# Reshaping a nanobody against a DUF7668 domain-containing protein

The starting design is a nanobody (VHH) modelled against the strands of a DUF7668 domain-containing protein from Bacteroidales. All structures and outcomes here are computed predictions, and experiments might show something different.

Target sequence, possibly one domain of the protein: MASIEEYKKRIQEFIYCLVRKDYQAVNNLMLANSVPIQDIRRVIEEYGCTIIPLPVKAFDLALSYQISDKQVDIYIPLWSEEEGQSDLTLSLSCFKNENKIKINDLEVL

Starting binder: QLQLVESGGGLVQAGGSMRLSCAASRNIADLVVGWHRQAPGKQRELVAKIRGTRTDYADSVKGRFTISRDNTKNTVYLQMNSLKVEDTAVYYCAAVDIRLLELYWGQGTQVTVSS

Residues are numbered sequentially along each chain, without an antibody numbering scheme. The binder's CDR3 lays Val96, Ile98, Leu101 and Leu103 across a largely hydrophobic patch formed by target Leu63, Tyr65, Tyr75, Pro77 and Leu109. From the binder's framework, His36 and Trp105 meet target Tyr65, and Leu46 rests on target Ile67. In CDR2, Lys49 and Arg51 form salt bridges with target Asp73 and Glu107, respectively.

Each trial makes substitutions in the best binder so far, called the parent.

## Trial 1: L101I+L103Y

Binder Leu101 sits against target Leu63, Tyr75 and Pro77, and binder Leu103 against target Leu63 and Tyr65. Following L101I+L103Y, how does binding compare with the parent's?

Result: It is predicted to be far worse, and the variant cannot be placed reliably on the target. Isoleucine's branching near the backbone, tyrosine's bulk, or both may spoil the fit.

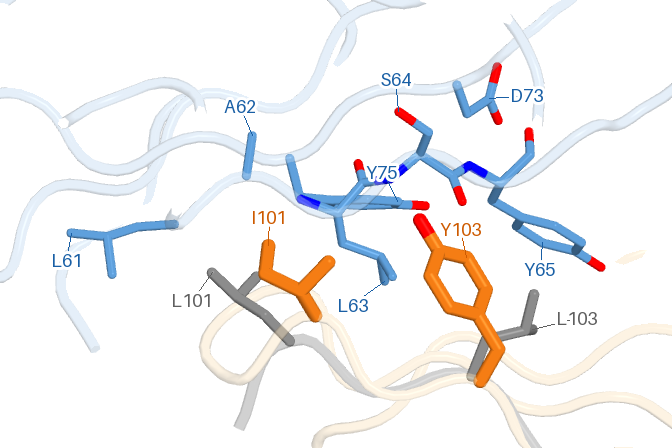
L101I+L103Y laid onto the parent's pose, with old side chains gray, new ones orange, and target residues, including Leu63, Tyr65 and Tyr75, blue. Each close-up shows one of several predicted models, with close polar atoms joined by dashes; the description keeps to bonds found in a majority of the models.

## Trial 2: L101Y+L103F

The same two binder leucines, which share target Leu63, both become aromatic. Is L101Y+L103F likely to reinforce the interaction?

Result: No, it is predicted to undermine it severely. No trustworthy binding arrangement emerges. Rings offer plenty of nonpolar surface, so the trouble may lie in their size or shape.

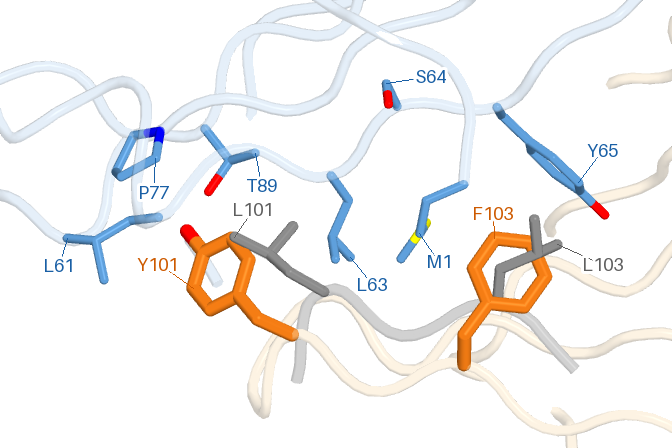
L101Y+L103F near target Leu63, Tyr65 and Pro77.

## Trial 3: L101D+L103P

Aspartate and proline now replace those leucines on the target's hydrophobic patch. What is the predicted effect of L101D+L103P on binding?

Result: Negative, and strongly so. The binder's position becomes uncertain. Burying a charge is costly and proline restricts the backbone, so either could be responsible.

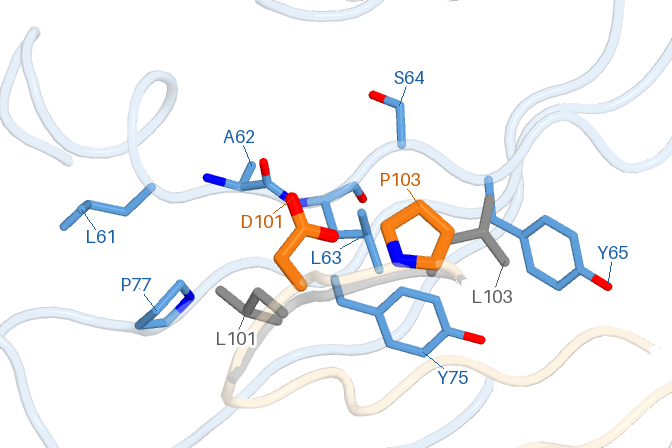
L101D+L103P laid onto the parent's pose, near target Leu63, Tyr65, Tyr75 and Pro77.

## Trial 4: E102Q

Binder Glu102, between the two leucines, only grazes target Leu63. Is the E102Q variant worse at binding than the parent?

Result: No, it is predicted to be better, and it becomes the parent. Gln102 still only grazes target Leu63, while binder Ala94 gains contact with target Tyr65. Glutamine keeps glutamate's size without its charge, which may suit a target face that combines hydrophobic and acidic residues.

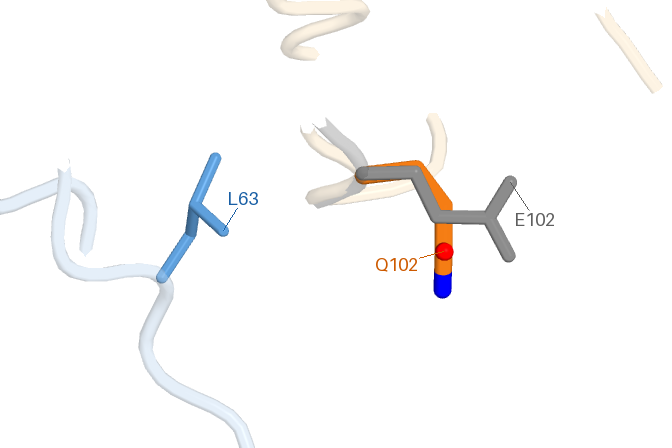
E102Q beside target Leu63.

## Trial 5: L31Y+V32I

In the binder's CDR1, Leu31 has no lasting target contact and Val32 just brushes target Tyr75. How does the binder compare with the parent after L31Y+V32I?

Result: It is predicted to bind better, and both substitutions are carried forward. Ile32 now rests against target Tyr75, binder Val96 loses its contact with that ring, and Tyr31 finds no steady partner. Isoleucine's extra carbon plausibly fills a gap, though an indirect contribution from Tyr31 cannot be excluded.

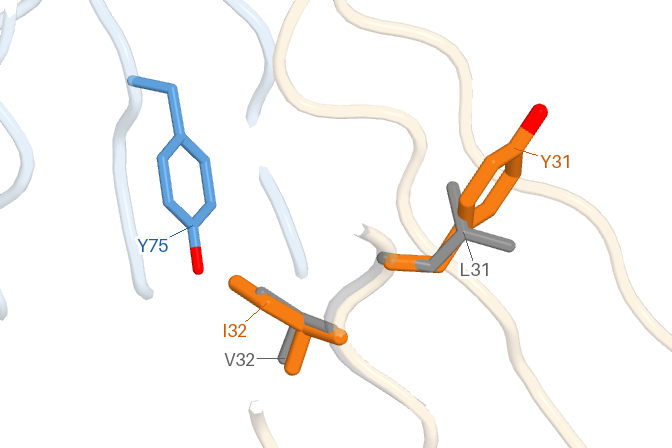
L31Y+V32I with target Tyr75.

## Trial 6: I32T+R51L

Binder Ile32 leans on target Tyr75, and binder Arg51 pairs with target Glu107. Is the interaction likely to be reinforced by I32T+R51L?

Result: No, it is expected to be much weaker. Neither new residue keeps a steady hold on the target. Binder Leu101 also loses target Tyr75, although binder Val96 regains it and binder Ile98 reaches target Thr89. The lost packing and salt bridge probably outweigh these gains, but their shares cannot be separated.

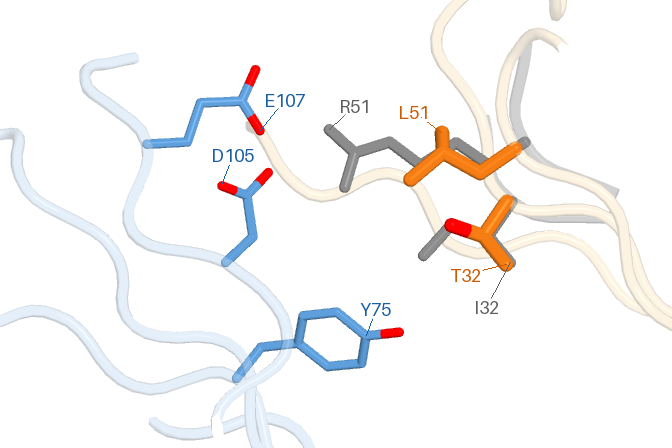
I32T+R51L with target Tyr75, Asp105 and Glu107.

## Trial 7: L101D

Binder Leu101, nestled against target Leu63, Tyr75 and Pro77, changes alone. What is the predicted effect of L101D on binding?

Result: Negative, by a wide margin. No dependable placement is found, so this substitution is enough by itself to unsettle the modelled complex. A short, charged side chain is probably a poor match for this nonpolar surface.

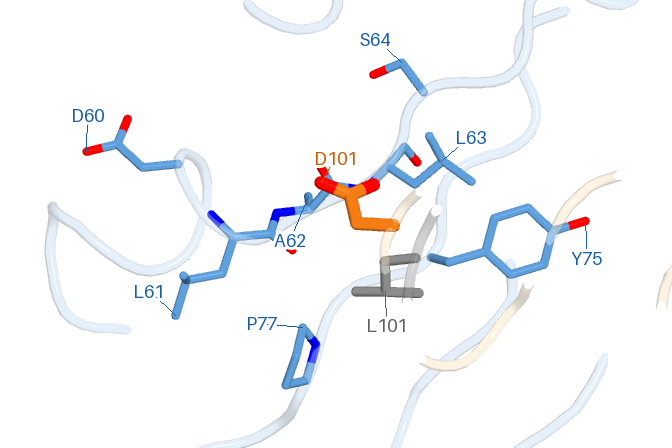
L101D laid onto the parent's pose, near target Leu63, Tyr75 and Pro77.

## Trial 8: I32F+Q102W

Binder Ile32 contacts target Tyr75, while binder Gln102 skims target Leu63. Does the I32F+Q102W variant bind worse than the parent?

Result: Yes, far worse by prediction, and how it would sit is unclear. Phenylalanine may crowd target Tyr75, or tryptophan may disturb CDR3.

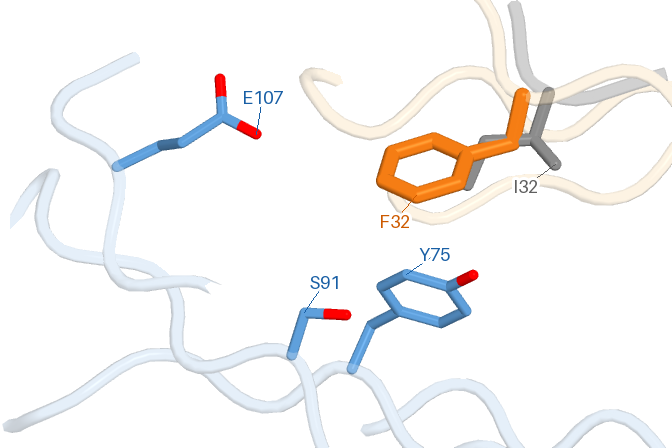
I32F near target Tyr75, Ser91 and Glu107.

## Trial 9: R99S+Q102H

Binder Arg99 and Gln102 lightly touch target Leu109 and Leu63, respectively. Following R99S+Q102H, how does the binder compare with the parent?

Result: It is predicted to bind worse. Ser99 and His102 keep those glancing contacts, but binder Leu101 no longer presses against target Leu63. This suggests that peripheral residues can influence how the loop presents its neighbouring side chains.

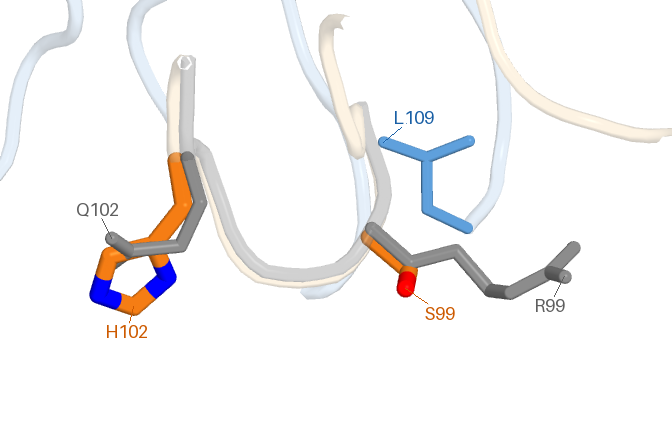
R99S+Q102H with target Leu109.

## Trial 10: I98P

Binder Ile98 lies against target Tyr75 and Leu109. Is I98P likely to strengthen the interaction?

Result: No, it is predicted to weaken it greatly, leaving no reliable picture of the complex. Proline has less reach than isoleucine and lacks a backbone amide hydrogen, so it may both remove packing and distort CDR3.

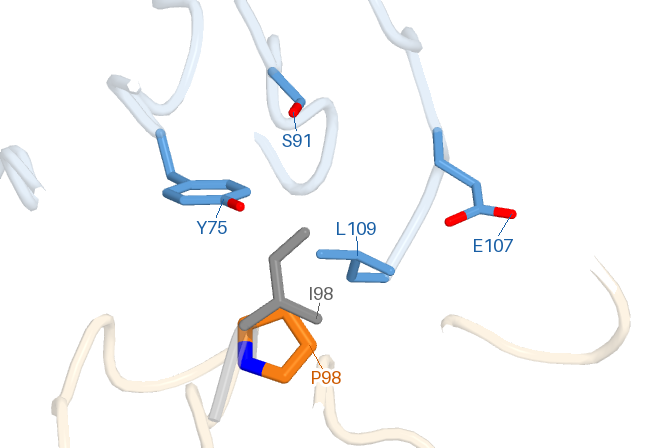
I98P near target Tyr75 and Leu109.

## Trial 11: D56E+I98P

Binder Asp56, in CDR2, has no consistent target contact, whereas binder Ile98 touches target Tyr75 and Leu109. How is D56E+I98P predicted to affect binding?

Result: Negatively, and heavily so. The placement is again uncertain. Since I98P alone does similar damage, proline is the likely cause, and the longer acid at position 56 offers no evident rescue.

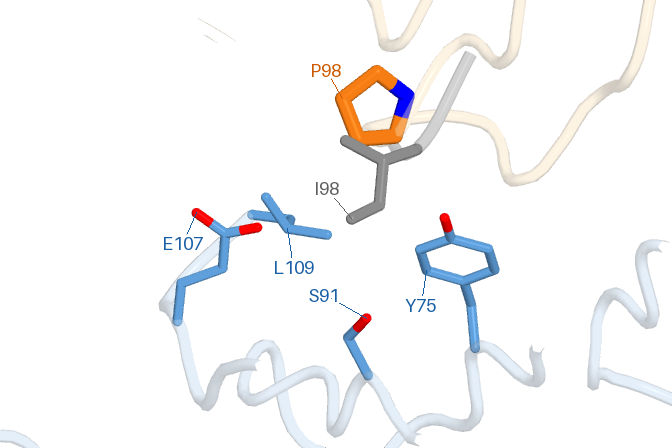
I98P with target Tyr75, Ser91, Glu107 and Leu109.

## Trial 12: I98T+L101W

Binder Ile98 and Leu101 both bear on target Tyr75 and its hydrophobic neighbours. Is the I98T+L101W variant a worse binder than the parent?

Result: Yes, it is predicted to be much worse, with no convincing fit to the target. Threonine is smaller and more polar than isoleucine, and tryptophan much larger than leucine, so one site may be underfilled or the other crowded.

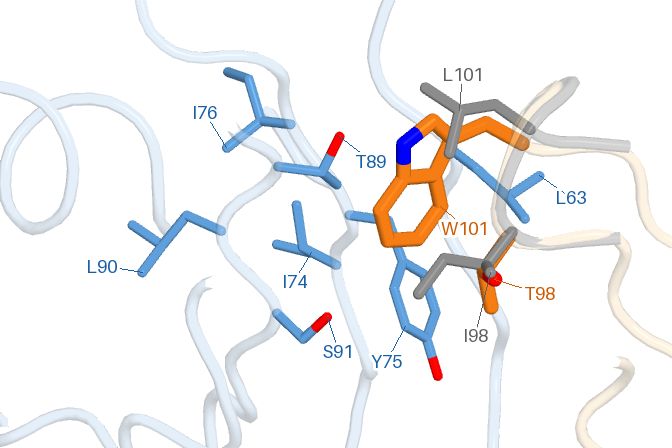
I98T+L101W laid onto the parent's pose, near target Leu63, Tyr75 and Thr89.

## Trial 13: R99M+L101V

Binder Arg99 brushes target Leu109, and binder Leu101 spans target Leu63, Tyr75 and Pro77. After R99M+L101V, how does binding compare with the parent's?

Result: It is computed to be far worse, and the new contacts cannot be trusted. Valine is hydrophobic but may be too short to stand in for leucine. Losing arginine's charge could also matter.

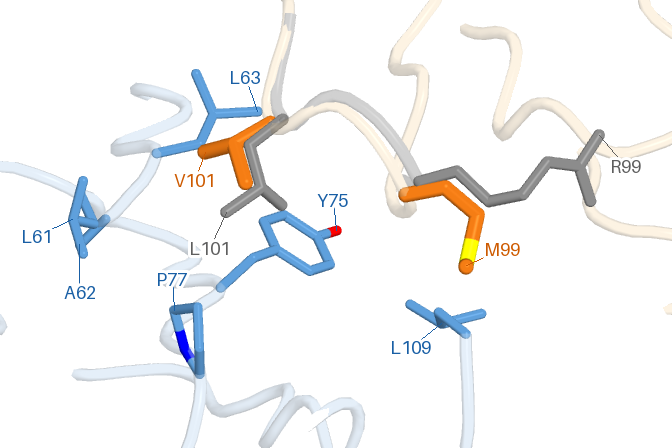
R99M+L101V laid onto the parent's pose, near target Leu63, Tyr75, Pro77 and Leu109.

## Trial 14: R99M+L101A

Methionine again replaces binder Arg99 near target Leu109, while binder Leu101 on the hydrophobic patch shrinks to alanine. Is R99M+L101A likely to reinforce the interaction?

Result: No, it is predicted to undermine it badly, and the binder finds no clear position. A lone methyl group probably leaves much of leucine's space empty, though R99M again prevents a clean attribution.

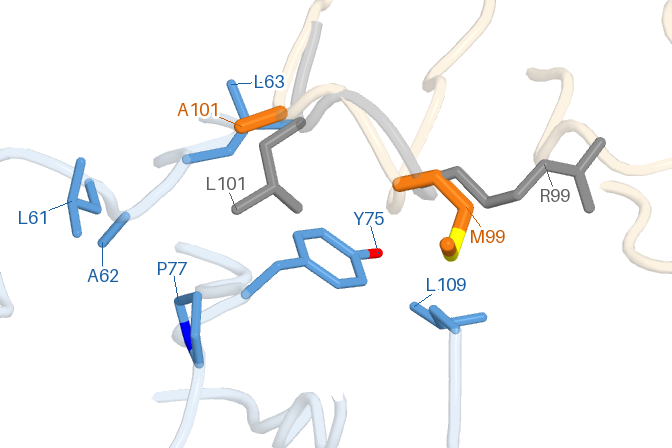
R99M+L101A laid onto the parent's pose, near target Leu63, Tyr75, Pro77 and Leu109.

## Trial 15: R51H+R54N

Binder Arg51 forms a salt bridge with target Glu107, and binder Arg54 just reaches target Asp105. What, is the predicted effect of R51H+R54N on binding?

Result: Negative. Neither His51 nor Asn54 stays in contact with the target. Shorter, largely uncharged side chains probably complement these target acids less well than arginines do.

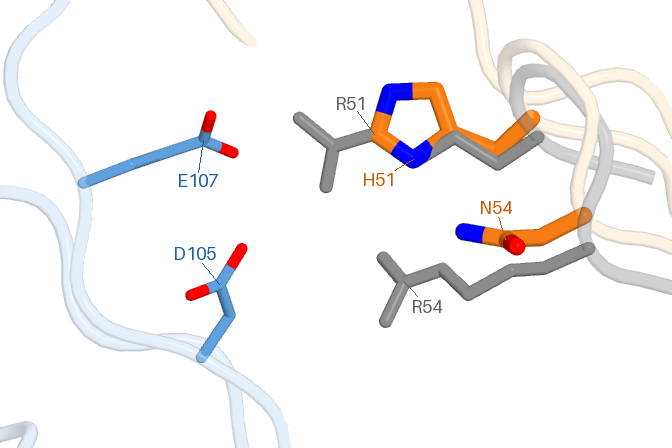
R51H+R54N with target Asp105 and Glu107.

## Trial 16: T53S+L100A

Neither Thr53 in the binder's CDR2 nor Leu100 in its CDR3 engages the target steadily. Is the T53S+L100A variant worse at binding than the parent?

Result: No, it is predicted to be better, and it becomes the parent. Ser53 and Ala100 make no lasting target contact either, so the contacts do not explain the gain.

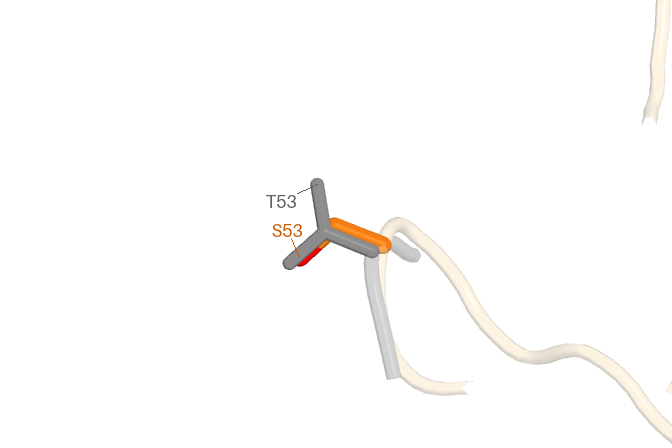
T53S, with no target residue close enough to be drawn.

## Trial 17: I32V+Q102L

Binder Ile32 rests on target Tyr75, and binder Gln102 grazes target Leu63. Following I32V+Q102L, how does the binder compare with the parent?

Result: It is predicted to bind worse. Val32 scarcely reaches target Tyr75, and Leu102 still only skims target Leu63. Reduced packing at position 32 is a plausible cause, consistent with trial 5, but Leu102 may contribute.

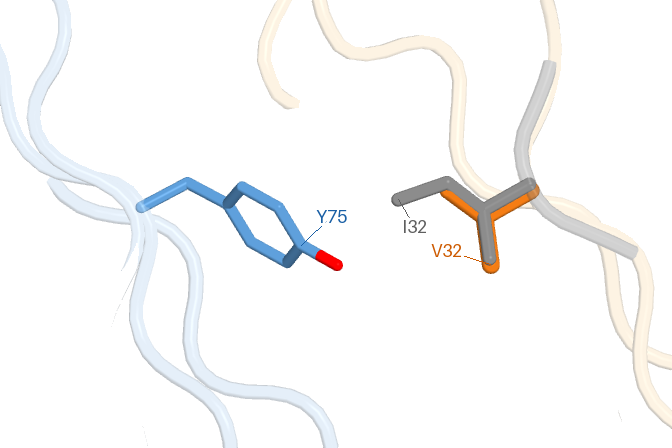
I32V beside target Tyr75.

## Which design comes out best?

The design from trial 16 carries L31Y+V32I+T53S+L100A+E102Q and is predicted to bind far better than the start.

Final binder: QLQLVESGGGLVQAGGSMRLSCAASRNIADYIVGWHRQAPGKQRELVAKIRGSRTDYADSVKGRFTISRDNTKNTVYLQMNSLKVEDTAVYYCAAVDIRALQLYWGQGTQVTVSS

Its interface is modelled with confidence and keeps most of the original contacts. In addition, binder Ile32, Gln43, Ala94 and Arg99 lie against target Tyr75, Asp69, Tyr65 and Leu109, respectively. Target Ile67 also touches binder His36 and shares a backbone hydrogen bond with binder Leu46.

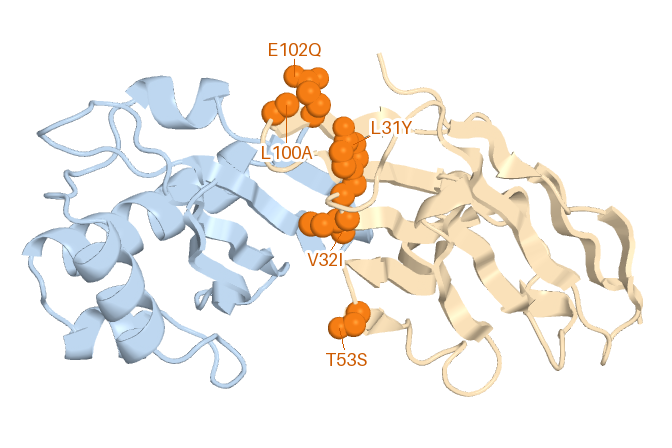
The whole final complex, with the target pale blue, the binder pale orange and the side chains that differ from the start as orange spheres.

## What does this target want from a binder?

The predictions favor medium-sized aliphatic side chains over the target's hydrophobic patch: binder Ile98, Leu101 and Leu103, supported by Val96 and Ile32. Single substitutions show the sensitivity of positions 98 and 101, whereas the evidence for 32 and 103 comes from paired changes.

Beside the patch, they favor positive charge, with binder Arg51 facing target Glu107. Binder Lys49 pairs with target Asp73, and framework His36, Leu46 and Trp105 cover target Tyr65 and Ile67, though no trial tests these four binder positions.

Predicted gains come from around this core: glutamine in place of glutamate at binder position 102, and the pairs L31Y+V32I and T53S+L100A. The predictions argue against aspartate at 101, proline at 98 and combinations that remove Arg51. They also disfavor every tested variant that replaces Leu101 or puts an aromatic ring at 32 or 103, suggesting that this surface needs a matching shape as well as hydrophobic chemistry.